Side-chain changes in a nanobody against ErpA

The target is the bacterial iron-sulfur cluster insertion protein ErpA: MTLKVTDKAAELLREIKEELAEAPDQTLRLVQREGSFELAFDEAREGDQVYHSEGIPVLLVSPSVADLLANATIDVEETDQGPRLTLSTSE

The starting binder is a nanobody (VHH): QLQLQESGPGLVKPSETLSLTCTVSGGSGINSDYYYGWIRQPPGKGLEWIGHIYYYGVVRYNPSLENRVTISVDTSKNQFSLKLSSVTAADTAVYYCARGFRRSRYFDHRGQGTLVTVSS

Structure prediction before any mutation:
């Protein structure tokens, strides 16, 4: 199994990239930090799993993070404070 | 009315982790229109940007501090935080939390600041 990114999540990641990236080769990377995950802009590296929205790279996942999240899904929850990316595992 | 308030220990021992929290009250709290960050001013020196976080969990860090800094946000508490690991005397400074509109390169509000001294 591999980490799943819903179409809604990929679209949100693309919108974030379009607004915030400082260069075309900057794409958000899912980074493990202190038992949780954050997103930081990075360049693609050999071996990354790369997710796309409308042909645009929107998320980079290193092989080690991909192994940790093989049963997980990134989705979007709409909230009063704005859209929120979620990370969940299937049971 | 928007207020940003720093809290945390004012004294930290060398090699330990500096930890601060900023509470956002008013101004619709923490939301996706803004990013939230930390700046500091060592005694007798200029302001130094530490890093910032967007509502979505996207971070940017000052490259000179990147390997020691973690910024996180808790939207349910309207708080965001700074952790700076492995501190030395060079990290003694007044620390400010701040907010900026997500399309702006500049913070538009900042807290009053809190002195953190790194000392044995």

The site on ErpA includes a helix carrying Ile16, Glu19 and Leu20, strand residues Leu28, Arg33 and Phe37 to Phe41, and a loop-to-strand stretch from Gln81 to Leu85. The nanobody meets it mainly through CDR2, while CDR1 lies by target Gln81 and CDR3 by target Glu19. Numbering is sequential along each chain and follows no antibody scheme.

All structures and outcomes here come from computer prediction rather than experiment. Each design is compared with its parent, the best design so far.

Problem: Y61K changes a CDR2 tyrosine that rests against target Arg33 and hydrogen-bonds to target Glu38. How does the design fare?

Solution: It is predicted to bind worse, so the parent stays. Lys61 forms a salt bridge with Glu38 but sits near the positive Arg33, and the hydrogen bond from binder Val69 to Arg33 disappears. Repulsion probably outweighs the new attraction.

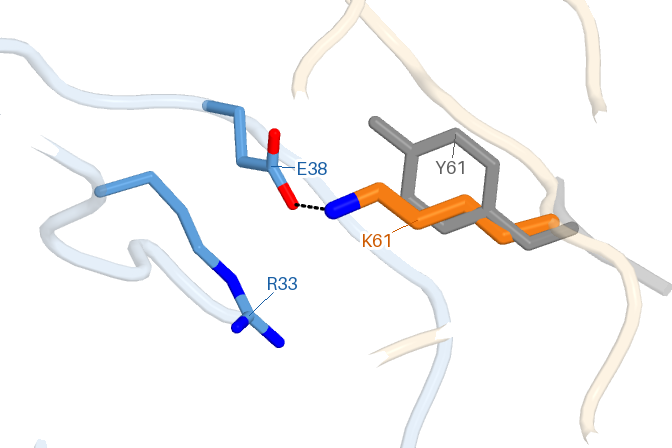
Y61K is shown with the old side chain gray, the new one orange, and target Arg33 and Glu38 blue. Dashes in these pictures mark polar contacts in a single prediction; the text follows the consensus of the predictions, so the two can differ.

Problem: In CDR1, Asn31 lies against target Gln81. What does N31T do?

Solution: Predicted binding is about the same, and the change is not kept. Thr31 only grazes Gln81, which suggests this contact contributes little.

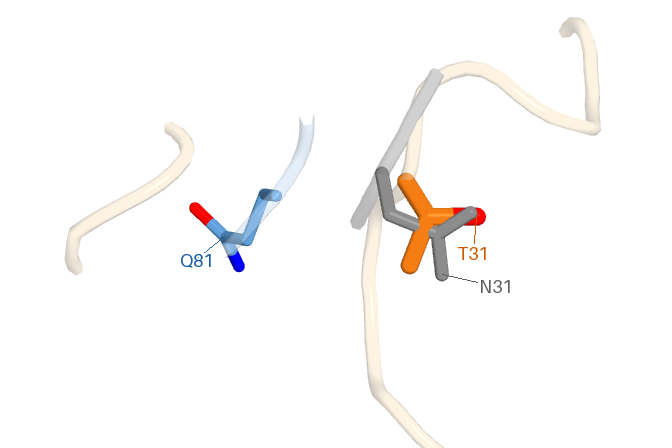
N31T is shown beside target Gln81.

Problem: A design combines S32Y, Y55F and Y61D. Binder Ser32 hydrogen-bonds to target Gln81; Tyr55 hydrogen-bonds to target Thr79 and Gly82 and lies against Gln81 and Arg84; Tyr61 meets target Arg33 and Glu38. What follows?

Solution: A weaker binder is expected, and the parent stays. Tyr32 and Phe55 both reach target Pro83, and Asp61 pairs with Arg33, but position 61 loses Glu38 and binder Gly57 loses its backbone bond to target Leu39. These losses may outweigh the gains, though no single change can be blamed.

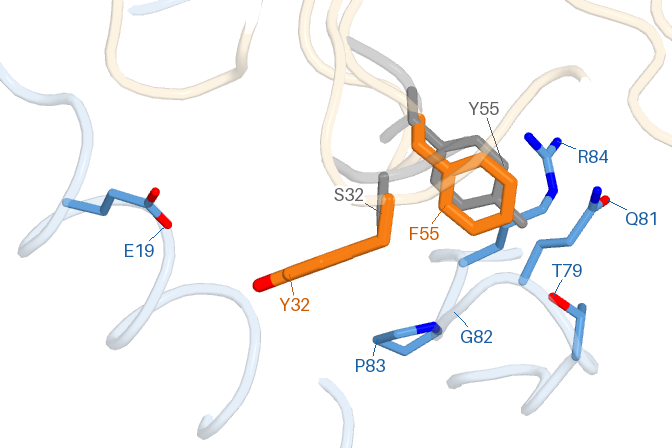
Y55F and S32Y are shown with target Thr79 and Gln81 to Arg84.

Problem: Y55Q replaces the ring lying along target Gln81, Gly82 and Arg84, while R102Y replaces a CDR3 arginine salt-bridged to target Glu19. What is the effect?

Solution: The pair is predicted to bind worse and is dropped. Gln55 finds no lasting contact, and Tyr102 meets Glu19 with a hydrogen bond in place of the salt bridge. Losing either the ring or the charge could be responsible.

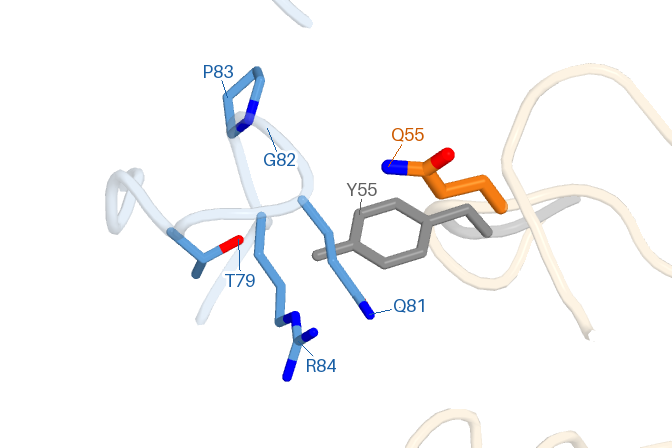
Y55Q is shown with target Thr79 and Gln81 to Arg84.

Problem: Val58 in CDR2 sits against target Leu28, Leu39 and Phe41. How does V58S compare?

Solution: It is expected to be a far weaker binder and is discarded. The nanobody can no longer be placed reliably, so its contacts are unknown. A small polar serine is probably a poor match for this hydrophobic patch.

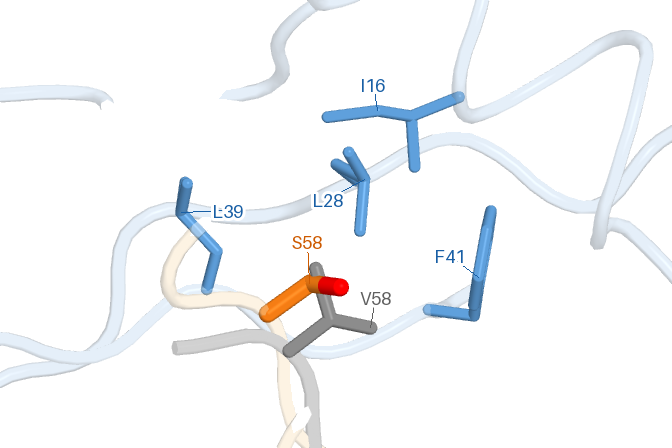
V58S is shown with target Ile16, Leu28, Leu39 and Phe41.

Problem: Y54L, Y61H and R102N alter binder residues touching, respectively, target Leu20, the Arg33 and Glu38 pair, and Glu19. What happens?

Solution: The design is predicted to bind far worse, leaving the parent in place. No dependable arrangement of the complex emerges. Removing an aromatic contact and a salt bridge together may be costly, but the three effects cannot be separated.

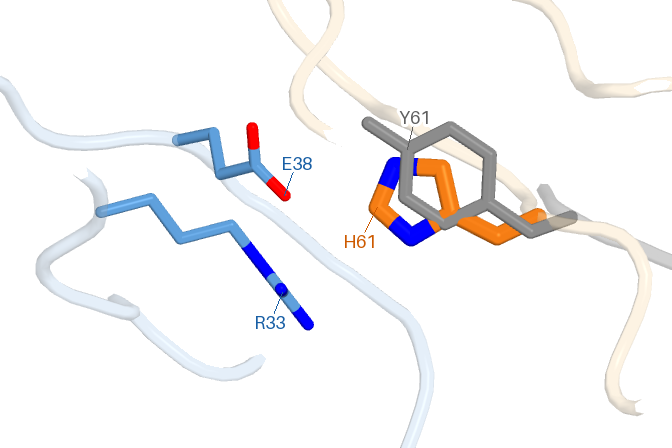
Y61H is shown with target Arg33 and Glu38.

Problem: Binder Tyr55 lies along the target's Gln81 loop, Val59 touches target Glu38 and Ala40 and bonds to the Leu39 backbone, and Arg103 pairs with target Glu19. What comes of Y55H, V59Y and R103D?

Solution: A much weaker binder is expected, and none of the changes is kept. The modelled placement is too uncertain to read. Aspartate might repel Glu19 and tyrosine might crowd the strand, but neither is tested alone.

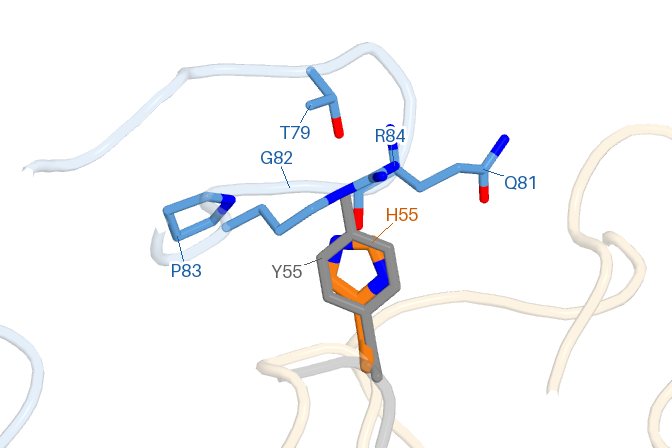
Y55H is shown with target Thr79 and Gln81 to Arg84.

Problem: Y54I, Y56N and R102I all face the target helix, where the old residues touch Leu20, Ile16 and Glu19, respectively. How does this design do?

Solution: It is predicted to bind far worse, so the parent stays. No trustworthy contacts are available, but giving up two rings and a positive charge plausibly loosens the hold on the helix.

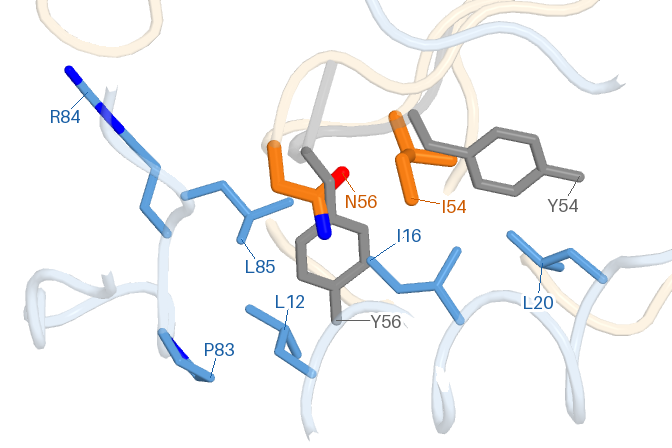
Y56N and Y54I are shown with target residues including Ile16 and Leu20.

Problem: Binder Gly57 shares a backbone hydrogen bond with target Leu39, Val58 covers the hydrophobic patch, and Tyr61 meets target Arg33 and Glu38. What do G57L, V58M and Y61H do together?

Solution: They give what is expected to be a weaker binder and are dropped. Leu57 keeps the backbone bond and Met58 adds target Leu20, but His61 hardly reaches either partner. That loss may matter, although it is not isolated.

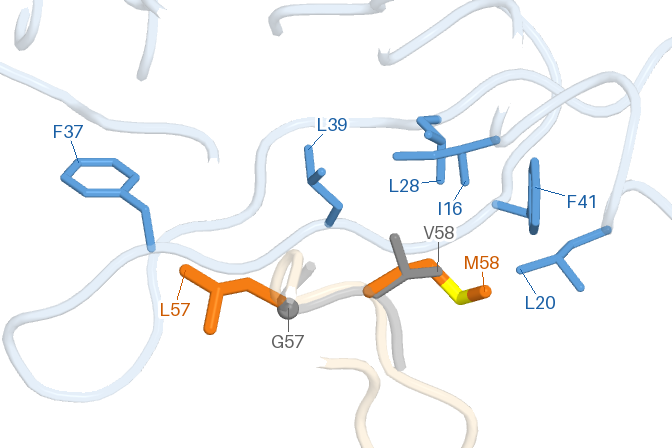
V58M and G57L are shown with target residues including Leu20, Leu28, Leu39 and Phe41.

Problem: I30L changes a CDR1 residue whose backbone bonds to target Gln81. It comes with Y54V and Y61H, replacing the tyrosines at target Leu20 and at Arg33 and Glu38. What is the result?

Solution: Predicted binding is far worse, and the parent remains. With no reliable structure, contacts cannot explain the result, though losing both tyrosines is a reasonable suspect.

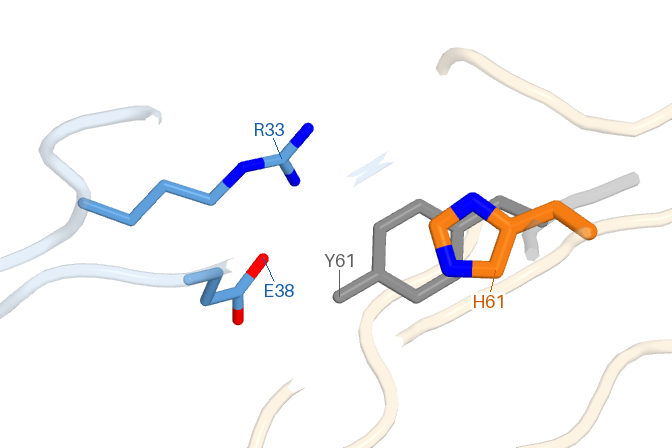
Y61H is shown beside target Arg33 and Glu38.

Problem: V58F puts a ring where valine touches target Leu28, Leu39 and Phe41. How does it fare?

Solution: The design is predicted to bind worse and is set aside. Phe58 also reaches target Ile16 and Leu20, and new backbone bonds form with target Arg84 and Leu85, but binder Gly57 loses its bond to Leu39. The bulky ring may shift CDR2 into a poorer fit despite the added contacts.

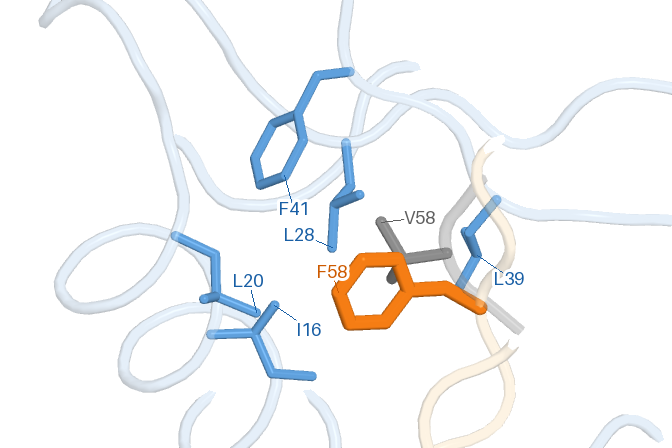
V58F is shown with target Ile16, Leu20, Leu28, Leu39 and Phe41.

Problem: Binder Tyr56 leans on target Ile16. What happens when Y56F removes its hydroxyl?

Solution: This design is predicted to bind better and becomes the parent. Phe56 touches target Ile16 and Leu20 and forms a backbone bond with Leu85, although binder Gly57 loses its bond to Leu39. The less polar ring probably settles more easily against the helix's hydrophobic face.

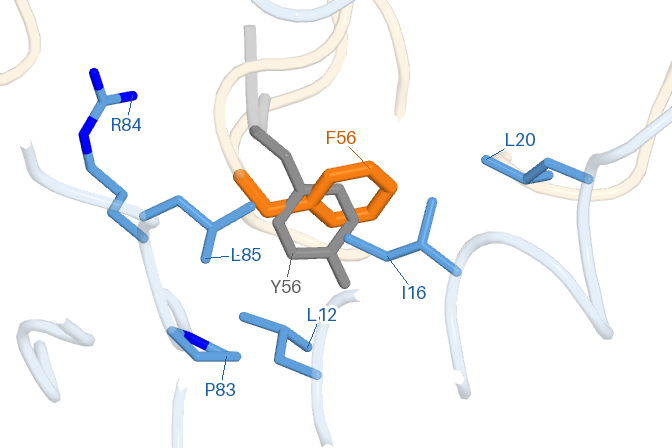
Y56F is shown with target residues including Ile16, Leu20 and Leu85.

Problem: In the new parent, Tyr55 hydrogen-bonds to target Thr79 and lies along Gln81 to Arg84, while Phe56 touches target Ile16, Leu20 and Leu85. What do Y55F and F56Y do?

Solution: A stronger binder is expected, and it becomes the parent, differing from the start only by Y55F. Phe55 rests on Gln81, Gly82 and Arg84, Tyr56 touches Ile16, and the bond from binder Gly57 to target Leu39 returns. The ring at 55 apparently matters more than its hydroxyl, so the earlier setback involving Y55F likely depends on the accompanying changes.

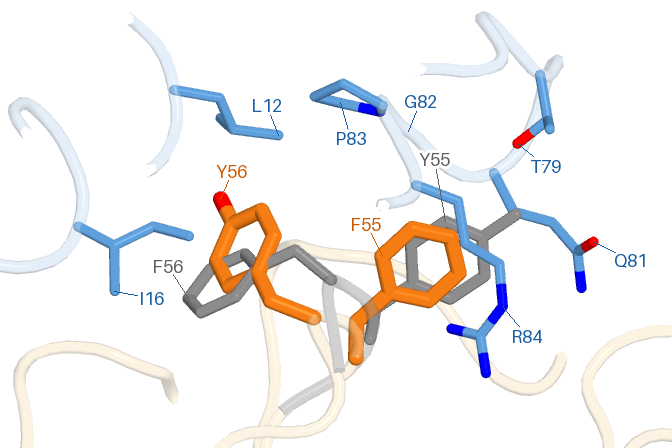
Y55F and F56Y are shown with target Ile16, Thr79 and Gln81 to Arg84.

Problem: Y56G removes the side chain touching target Ile16. How does the design compare?

Solution: It is predicted to bind far worse and is not kept. Gly56 holds no stable contact, and CDR1 rearranges its contacts with target Gln81. Lost hydrophobic burial and a more flexible loop are likely causes.

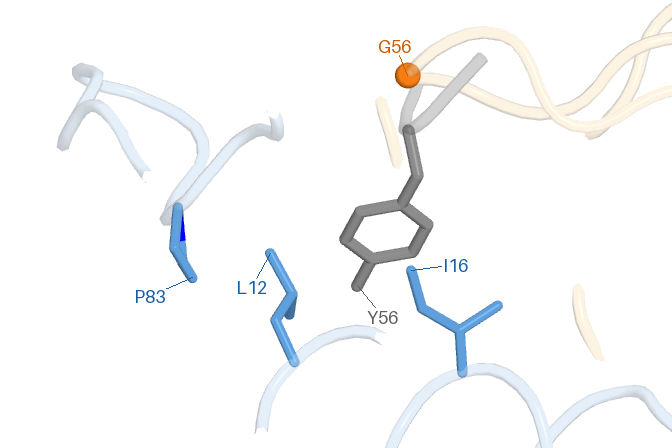
Y56G is shown with target Leu12, Ile16 and Pro83.

Problem: F55L and Y56R replace the rings resting on the target's Gln81 loop and Ile16, respectively. What follows?

Solution: The design is expected to be a much weaker binder, so the parent stays. Arg56 still touches Ile16 and gains a salt bridge to target Glu19, but Leu55 has no consistent partner and CDR1 loses contacts with Gln81. The new charge pair seemingly cannot make up for the two rings.

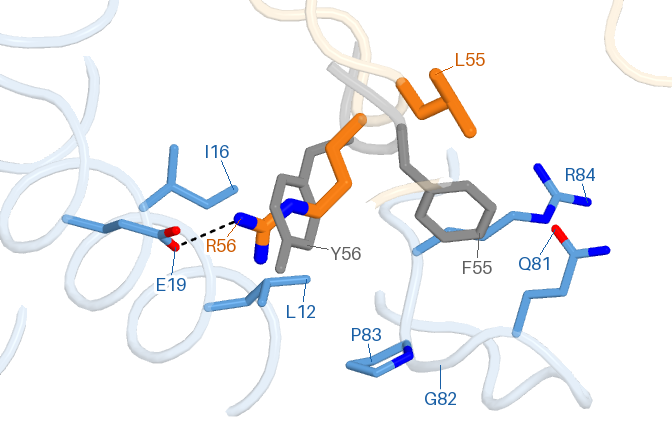
Y56R and F55L are shown with target Ile16, Glu19 and Gln81 to Arg84.

Problem: Binder Ser32 hydrogen-bonds to target Gln81, Tyr56 touches target Ile16, and Gly57 bonds to the target's Leu39 backbone. What do S32N, Y56F and G57I do?

Solution: The design is predicted to bind better, and all three changes are kept. Asn32 adds contact with target Gly82 and a hydrogen bond to the Pro83 backbone. Ile57 keeps its backbone bond and covers target Phe37, Glu38 and Leu39. The rings trade partners: Phe55 now meets target Ile16 and Leu20, and Phe56 meets Gln81 and Arg84. Fuller packing may explain the gain, but no one change can take the credit.

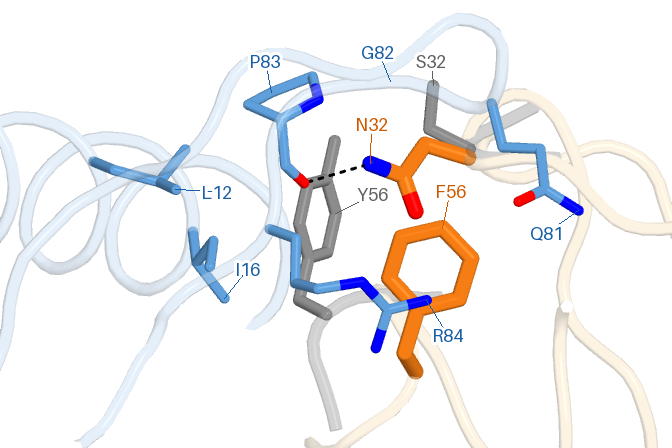
Y56F and S32N are shown with target Ile16 and Gln81 to Arg84.

This last design is the best overall. It carries S32N, Y55F, Y56F and G57I and is predicted to bind far better than the start: QLQLQESGPGLVKPSETLSLTCTVSGGSGINNDYYYGWIRQPPGKGLEWIGHIYFFIVVRYNPSLENRVTISVDTSKNQFSLKLSSVTAADTAVYYCARGFRRSRYFDHRGQGTLVTVSS

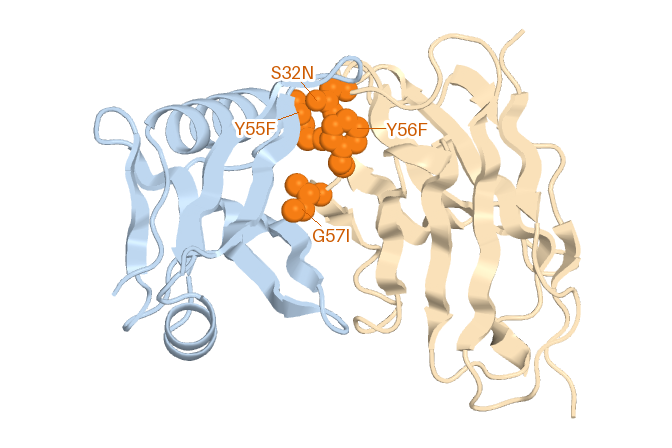
The final complex is shown with the target pale blue, the binder pale orange, and side chains that differ from the start as orange spheres.

Against ErpA, the predictions favor a hydrophobic CDR2 whose backbone pairs with target Leu39. Binder positions 55 and 56 do best with aromatic rings, covering the helix at Ile16 and Leu20 and the stretch from Gln81 to Arg84. Position 58 favors compact, nonpolar valine over both serine and phenylalanine. Binder Ile57 and Asn32 fit well, though they are supported only in combination, while position 31 tolerates threonine.

Around this core, the predictions favor keeping binder Tyr61 by target Glu38 and, on evidence from combined changes only, Tyr54 by Leu20 and Arg102 and Arg103 by Glu19. They argue against lysine next to target Arg33, a polar or bulky residue at binder position 58, and replacing the rings at 55 and 56 with small or charged side chains.